Our target is a protein adenylyltransferase from Methanomicrobiaceae, possibly just one domain of it: MKQVDPTKAILTKEEVISILKKEMPYLKEHFNVSEIALFGSYARDEADIKSDIDILVTYSKTPGMISFMKLENYLTDLFGVKVDLVLKNALRPNIGKSVLNEAMYA

Our starting binder is a nanobody, numbered sequentially along its chain: QVQLVQSGGGLVQAGGSLRLSCAASVRLSSFMFMGWYRQAPGKQRELVADITSGGSTNYADSGKGRFTISRDNAKNTVYLQMNRLKPEDTAVYYCHALWTDGRRNEAWGQGTQVTVSS

Here is the predicted structure of the unmutated complex.
């Protein structure tokens, strides 16, 4: 009889997206977010306990550094996992194609 | 691989002015943000000013109205003009850049001492 290995709760991509959808009105109002998406290892179902959550963001109003970092910190606190926030319009073409292809929008 | 080389700084009397420079090893359009931070003895590092690749600026309250961030894209250089300096502006000033290529990256300049005497 085999026991299933206990694992720490790693958020699924569906859970991340669900949380982002729930938060979207707050993000729009308080952080000027227009679009938000999951990409990277979480979007590919390849995340482990050391993986950061990669989040792609578009703003309705260009942020300053402090506001950008505040959003990243807010999302980190929200998920309990380090978030790496990335501006969609700052993606380079050769890397941006793979990011955009795997992105899951909330 | 990105290098930020600072120049400027030094000792100045209160009410005086200084201009800090930060030359990047790559074009400034590569960065989402460039900016200036400072750290006084016994205090945490704080943002002073930042500028986006599109030219939008943002200032911390401590230097608003006295400090101006600007850039020269041809020289790959960002500047901090500091006017009406006060002893409270005494700190090590750091140039900073933040960018993305599918992951978040940052670089720091070496730091320069600014000392404002009364």
């Amino acid at each position: 009889m085999k026991q299933v290995d206990p694992t720490k709760a790693i958020l699924t991509k569906e859970e991340v997206i669900s949380i982002l959808k729930k938060e979207m009105p707050y993000l729009k109002e308080h952080f000027n977010v227009s679009e938000i998406a999951l990409f990277g290892s979480y979007a590919r179902d390849e995340a482990d306990i050391k993986s950061d959550i990669d989040i792609l963001v578009t703003y309705s109003k260009t942020p300053g550094m402090i506001s950008f970092m505040k959003l990243e910190n807010y999302l980190t606190d929200l998920f309990g996992v380090k978030v790496d926030l990335v501006l969609k319009n700052a993606l380079r073409p050769n890397i941006g194609k793979s990011v955009l292809n795997e992105a899951m929008y909330a | 691989q990105v290098q930020l080389v600072q120049s400027g700084g030094g000792l100045v009397q209160a009410g005086g002015s200084l201009r800090l420079s930060c030359a990047a090893s790559v074009r400034l359009s590569s960065f989402m943000f460039m900016g200036w931070y400072r750290q006084a003895p016994g205090k945490q590092r704080e943002l002073v000013a930042d500028i986006t690749s599109g030219g939008s600026t943002n200032y911390a309250d401590s230097g608003k109205g006295r400090f101006t961030i600007s850039r020269d894209n041809a020289k790959n250089t960002v500047y901090l003009q500091m006017n009406r300096l006060k002893p409270e502006d005494t700190a090590v000033y750091y140039c900073h850049a933040l960018w993305t290529d599918g992951r978040r990256n940052e670089a720091w300049g070496q730091g320069t001492q600014v000392t404002v005497s009364s």

The site is largely hydrophobic. On the target, a loop through Pro63 and Gly64 leads into a helix bearing Met65, Ile66, Phe68, Met69 and Glu72. Nearby are strand residues Asp84, Val86 and Leu87, along with Phe39, Ala90 and Ile95. Every structure and every change in binding here comes from prediction, with nothing measured. Mutations are always in the binder, and each variant is compared with the best design so far, the parent sequence.

We begin with p.Asp50Leu and p.Asp101Trp. Asp50, in CDR2, lies against target Met65 and hydrogen bonds to its backbone, while Asp101, in CDR3, rests on target Ile95. The predicted affinity comes out far behind the starting design's. No reliable pose emerges, so there are no new contacts to inspect. Leucine cannot make that side-chain hydrogen bond, which may matter, though the bulky tryptophan could also be responsible.

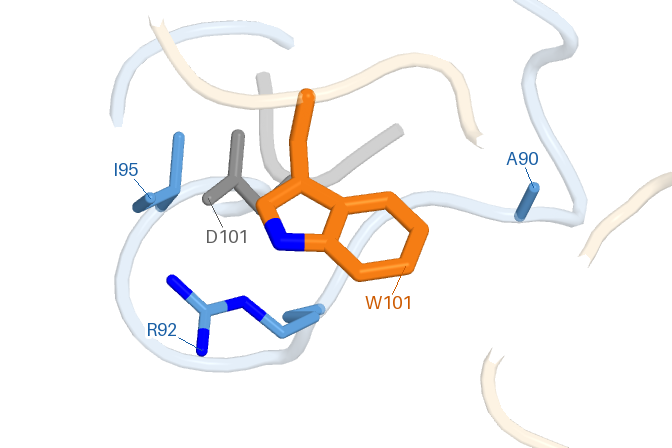
Here p.Asp101Trp is overlaid on the parent's pose near target Ala90, Arg92 and Ile95, with the old side chain gray, the new one orange and target residues blue. Only one of the repeated predictions is pictured each time, with dashes for its possible hydrogen bonds; some don't hold up in repeat predictions, and the text doesn't count them.

Now pair p.Asp50Leu with p.Asp101Lys, replacing the same contacts with target Met65 and Ile95. Carrying these, the binder is expected to attach far less firmly. Its placement is again uncertain. The shared leucine points toward Asp50 being important, but both variants also remove Asp101, so we cannot separate the two.

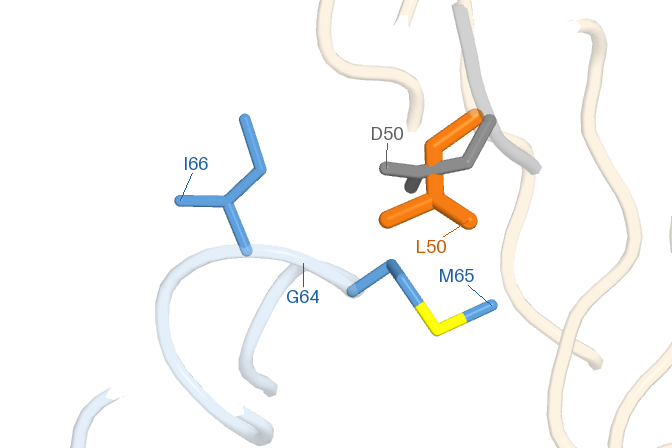
The p.Asp50Leu mutation is overlaid on the parent's pose beside target Gly64, Met65 and Ile66.

Consider p.Phe33Tyr with p.Ser53Val. Phe33, in CDR1, nestles against target Pro63, Gly64, Met65 and Phe68, whereas Ser53, in CDR2, has no consistent partner. Once these are in the sequence, predicted affinity is higher, and this becomes the parent sequence. Tyr33 hydrogen bonds to the target's Pro63 backbone and reaches Leu87, while Val53 meets target Ala90. Binder Met32 and Leu98 let go of target Leu87 and Phe68, respectively. Either the hydrogen bond or the added nonpolar contact could explain the gain.

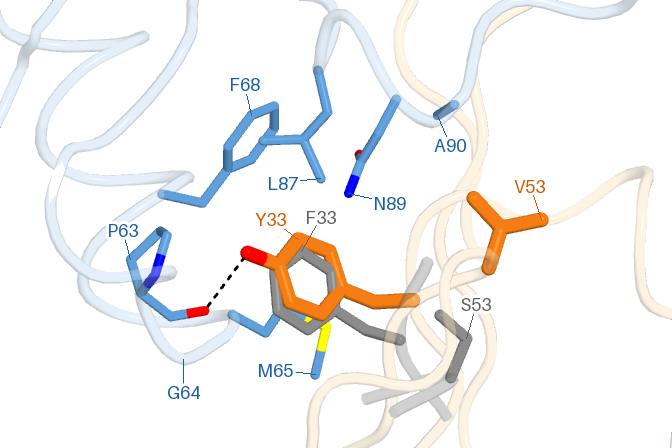
Here are p.Phe33Tyr and p.Ser53Val among target Pro63, Gly64, Met65, Phe68, Leu87 and Ala90.

Next come p.Asn58Asp and p.Gly102Asp. Asn58, in CDR2, sits against target Gly64, and Gly102, in CDR3, brushes target Asp52 and Asp84. Against the parent sequence, the computed result is far worse. The model cannot settle on a pose. Negative charge near those target aspartates may be repelled, although the change at 58 could contribute too.

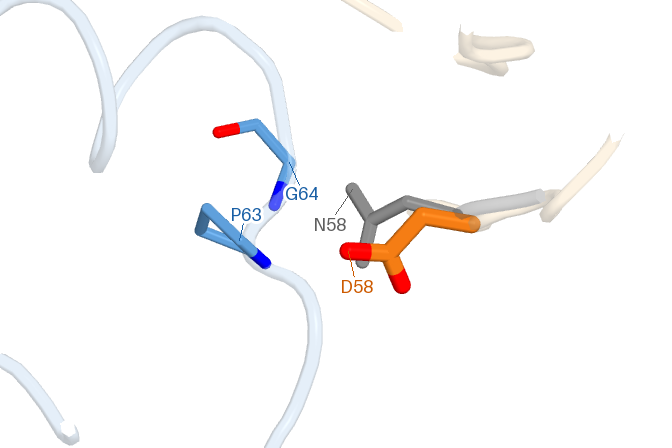
We see p.Asn58Asp, overlaid on the parent's pose, with target Pro63 and Gly64.

Take p.Asn58Tyr with p.Leu98Asp. Asn58 touches target Gly64, and Leu98, in CDR3, leans on target Met65 and Met69. Given these mutations, the model expects greatly diminished binding. It offers no dependable complex. Burying a carboxylate against methionines is probably costly, and tyrosine may also crowd the target's loop.

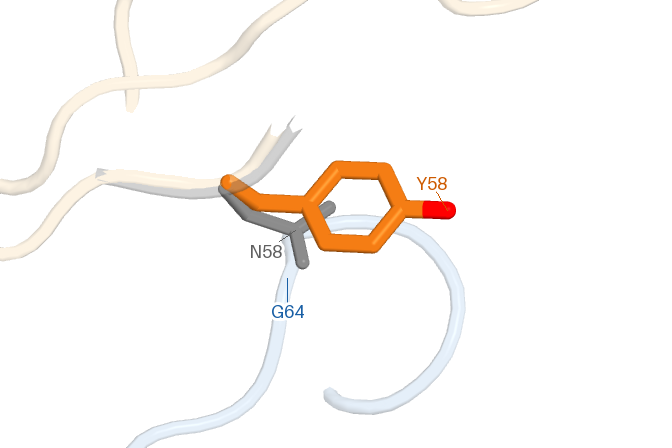
This overlay on the parent's pose shows p.Asn58Tyr beside target Gly64.

Now p.Tyr33His, on its own. Tyr33 hydrogen bonds to the target's Pro63 backbone and contacts Gly64, Met65, Phe68 and Leu87. The mutation is predicted to be highly detrimental to binding. There is no trustworthy pose, but here we can blame a single position. Histidine's smaller, more polar ring probably suits these hydrophobic surroundings poorly.

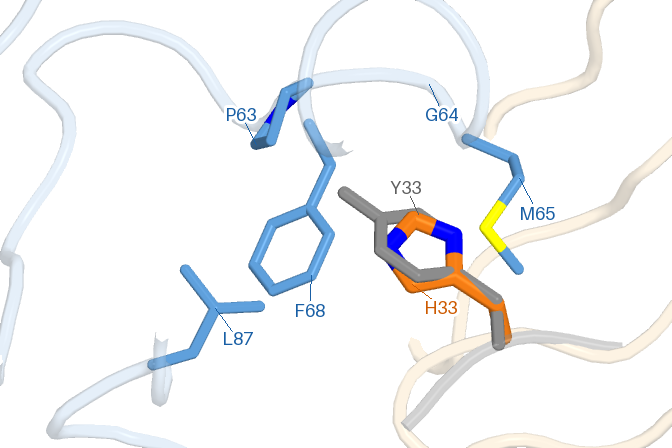
The p.Tyr33His mutation is shown with target Pro63, Gly64, Met65, Phe68 and Leu87.

Turning to CDR3, we have p.Thr100Met and p.Arg104Val. Thr100 grazes target Asp84 and Val86, while Arg104 lies along target Met69 and forms a salt bridge with Glu72. This variant's predicted affinity falls far behind the parent's. Its binding geometry is unresolved. Valine cannot keep the salt bridge, a plausible cause, though methionine's part is unknown.

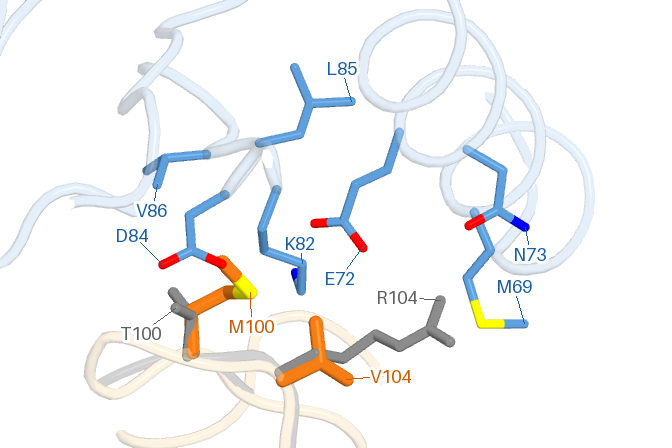
Here p.Thr100Met and p.Arg104Val are overlaid on the parent's pose near target Met69, Glu72, Asp84 and Val86.

The pair p.Tyr33Arg and p.Arg104Thr replaces the ring beside target Met65 and Phe68 and the charge facing target Glu72. With both, the binder is expected to hold on far less firmly. No convincing arrangement is found. A charge enters a hydrophobic patch while a salt bridge is removed, and either might be enough.

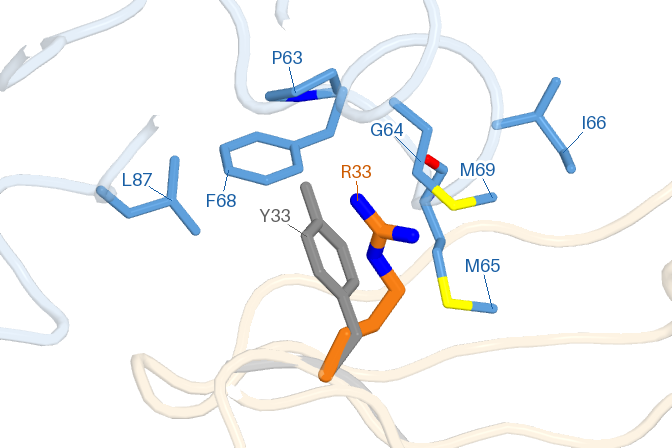
We see p.Tyr33Arg, overlaid on the parent's pose, among target Pro63, Met65, Phe68 and Leu87.

What about p.Tyr33Phe with p.Gly102Ala? These remove the hydroxyl that bonds to target Pro63 and add a methyl where glycine skims target Asp52 and Asp84. With them in place, predicted affinity is essentially unchanged, and we keep the parent sequence. Phe33 retains the ring's packing, Ala102 finds no lasting partner, and binder Met32 regains target Leu87. The hydrogen bond therefore looks dispensable, hinting that Val53 mattered in the earlier gain.

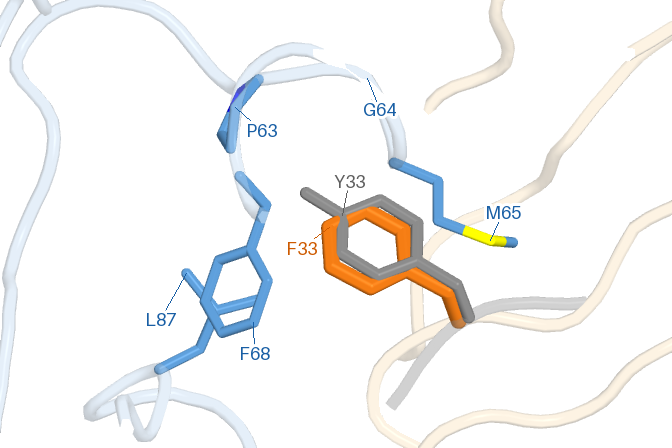
Here is p.Tyr33Phe against target Pro63, Gly64, Met65, Phe68 and Leu87.

Next is p.Thr100Tyr alone, replacing a threonine that makes only glancing contact with target Asp84 and Val86. Compared with the parent sequence, the prediction is far better, and we carry the mutation forward. Tyr100 settles against target Phe39 and Val86. Binder Met32 and Leu98 recover target Leu87 and Phe68, respectively, and Arg104 gains a backbone hydrogen bond to target Asp84. The large ring probably fills hydrophobic space beyond threonine's reach and helps seat its neighbours.

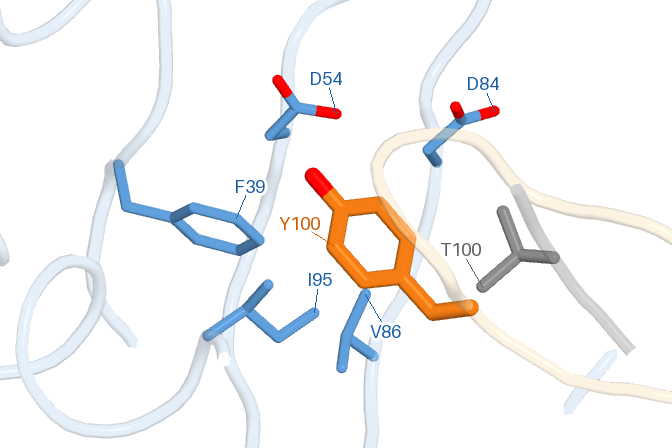
The p.Thr100Tyr mutation appears with target Phe39, Asp54, Asp84, Val86 and Ile95.

Now take p.Thr52Ser and p.Trp99Phe. Thr52, in CDR2, rests on target Thr62, and Trp99, in CDR3, just reaches target Arg92. Given these, the model expects improved binding, so both join the parent sequence. Ser52 only brushes Thr62, and Phe99 has no stable contact. Elsewhere, binder framework residue Leu47 gains target Met65, and Leu98 gains target Met69. Smaller side chains may let the binder settle better, but their own contacts do not explain the gain.

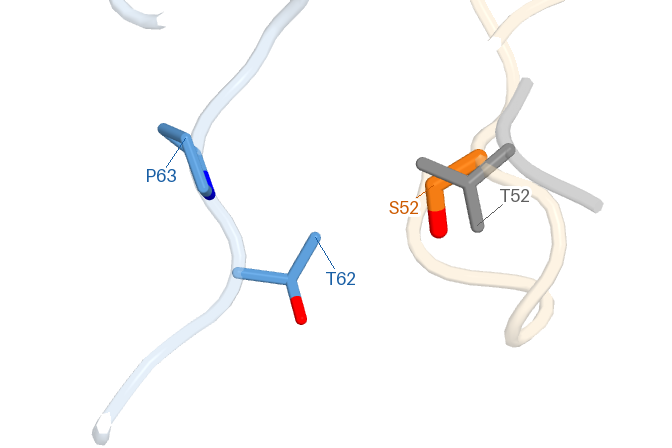
This view shows p.Thr52Ser beside target Thr62 and Pro63.

Consider p.Ser52Asn with p.Tyr100Val. Ser52 lightly touches target Thr62, and Tyr100 in this parent contacts target Phe39, Val86 and Ile95. The pair is predicted to be strongly detrimental. Asn52 skims target Thr62 and Leu87, and Val100 merely grazes target Val86 and Ala90. Binder Met32, Leu47 and Val53 lose contacts too. Valine is probably too short to replace the ring, though asparagine may share the blame.

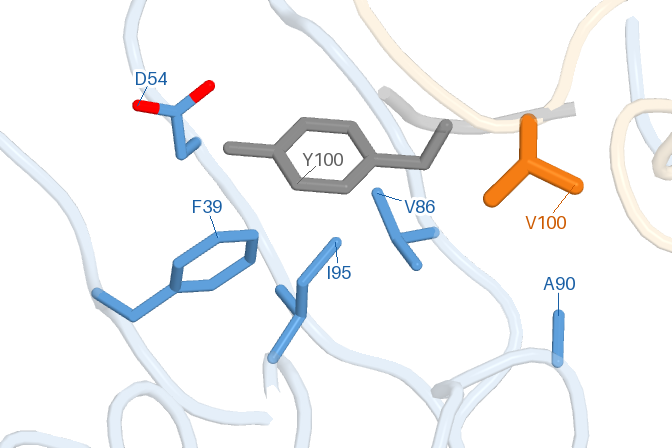
Here p.Tyr100Val is drawn with target Phe39, Val86, Ala90 and Ile95.

We move to p.Tyr33Leu and p.His96Val. Tyr33 spans the target from Pro63 across to Leu87, and His96, in CDR3, touches target Met65. The predicted affinity comes out about even, and the parent sequence stays. Leu33 keeps target Gly64, Met65 and Phe68 but gives up Pro63 and Leu87, while Val96 still meets Met65. Binder Val53 and Leu98 lose target Asn89 and Met69, respectively. Hydrophobic bulk may be enough at 33, unless valine is compensating for a loss.

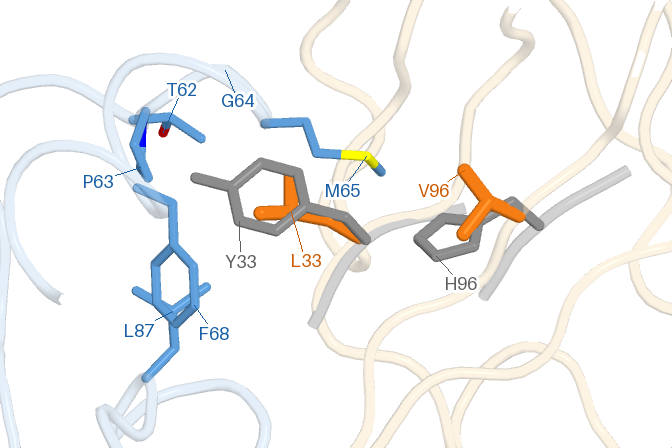
We see p.Tyr33Leu and p.His96Val near target Pro63, Gly64, Met65, Phe68 and Leu87.

The mutation p.Tyr100Leu exchanges only the ring lying on target Phe39, Val86 and Ile95. Carrying it, the binder is predicted to attach far less firmly. Leu100 holds just Val86, while binder Leu47 and Arg104 slip off target Met65 and Met69, respectively. Hydrophobicity alone seems insufficient here, and an aromatic ring's reach and flat face probably matter.

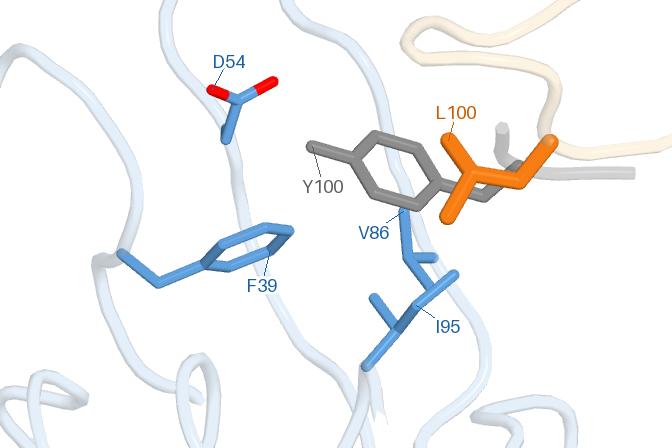
The p.Tyr100Leu mutation is shown with target Phe39, Asp54, Val86 and Ile95.

Next are p.Met32Leu and p.Val53Phe. Met32, in CDR1, lies among target Phe68, Val86, Leu87 and Ala90, and Val53 meets target Asn89 and Ala90. Once both are introduced, predicted affinity is lower. Leu32 loses Ala90, Phe53 keeps valine's partners, and binder Leu47 leaves target Met65. Tyr100 gains a hydrogen bond to target Asp54, apparently without offsetting the cost. Branched leucine may fit less well than flexible methionine, or phenylalanine may be too bulky.

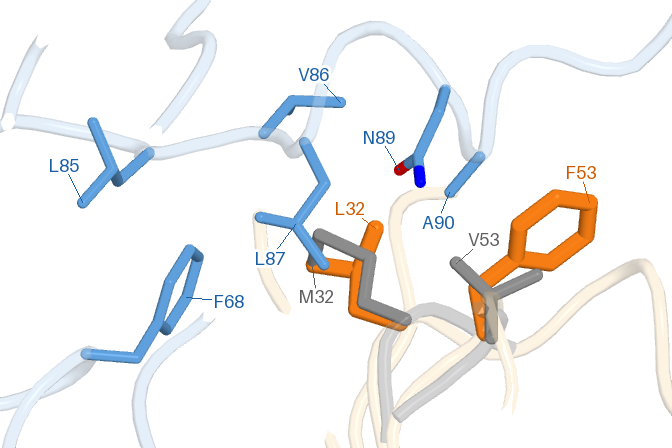
Here are p.Met32Leu and p.Val53Phe among target Phe68, Val86, Leu87, Asn89 and Ala90.

Now combine p.Tyr33Phe and p.Tyr100Leu, changing the tyrosine bonded to target Pro63 and the one on target Phe39, Val86 and Ile95. Set against the parent sequence, the computed outcome is far worse. Phe33 preserves the packing without the hydrogen bond, but Leu100 only brushes target Val86 and Ala90. Binder Arg104 loses target Met69 and its backbone bond to Asp84, and Leu47 loses target Met65. Since leucine at 100 is so damaging alone, it is the likely cause.

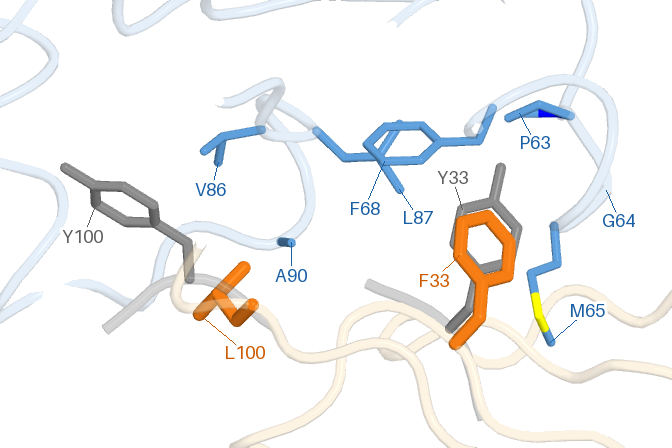
This view shows p.Tyr33Phe and p.Tyr100Leu with target Pro63, Met65, Phe68, Val86 and Ala90.

With p.Tyr100Trp, a larger ring replaces the tyrosine on target Phe39, Val86 and Ile95. Given this mutation, the model expects essentially unaltered binding, and the parent sequence is retained. Trp100 keeps those partners and adds target Val99, while binder Leu98 loses target Met69. Either aromatic seems to cover the patch, with no clear benefit from extra size.

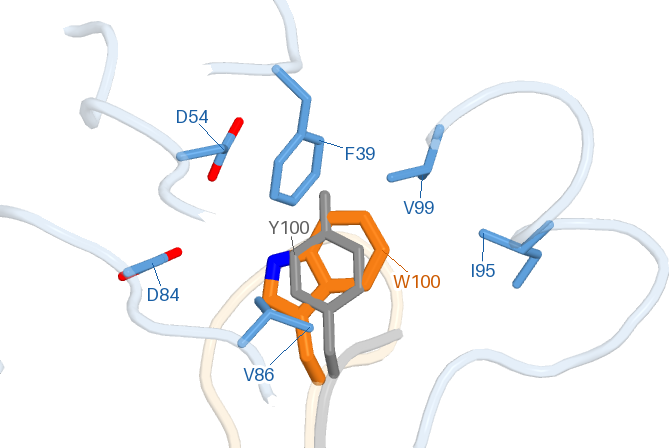
Here p.Tyr100Trp is drawn with target Phe39, Val86, Ile95 and Val99.

The best design overall carries p.Phe33Tyr, p.Thr52Ser, p.Ser53Val, p.Trp99Phe and p.Thr100Tyr. It has a confidently modelled interface and is predicted to bind far better than the starting nanobody: QVQLVQSGGGLVQAGGSLRLSCAASVRLSSFMYMGWYRQAPGKQRELVADISVGGSTNYADSGKGRFTISRDNAKNTVYLQMNRLKPEDTAVYYCHALFYDGRRNEAWGQGTQVTVSS

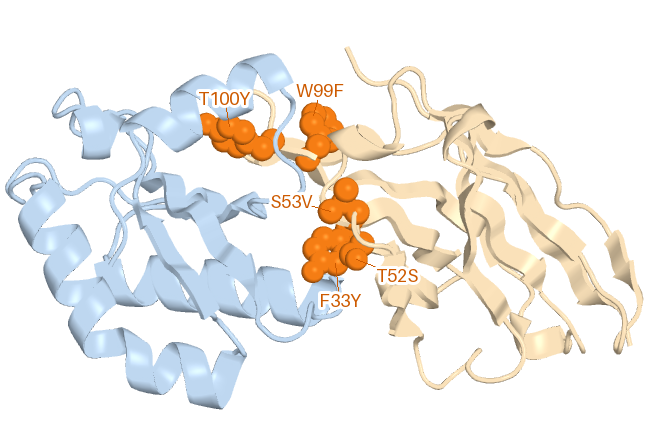
The whole final complex shows the target in pale blue and the binder in pale orange, with side chains that differ from the start as orange spheres.

So what does this target want? Most clearly, the predictions favor a large aromatic, tyrosine or tryptophan, at binder position 100, covering target Phe39, Val86 and Ile95. At 33 they favor a hydrophobic side chain against target Met65 and Phe68: tyrosine, phenylalanine or, at least alongside Val96, leucine. Binder Met32, Leu47 and Leu98 extend that nonpolar contact, and Val53 covers target Ala90. The smaller Ser52 and Phe99 are favored as a pair.

The predictions also favor keeping binder Asp50 for its hydrogen bond to the target's Met65 backbone, and Arg104 for its salt bridge to target Glu72, although neither was changed alone. They argue against threonine or aliphatic residues at 100, and against histidine at 33. More tentatively, since the evidence comes from paired mutations, they disfavor charges at 33 or 98 facing the hydrophobic helix, and an acid at 102 near the target's aspartates.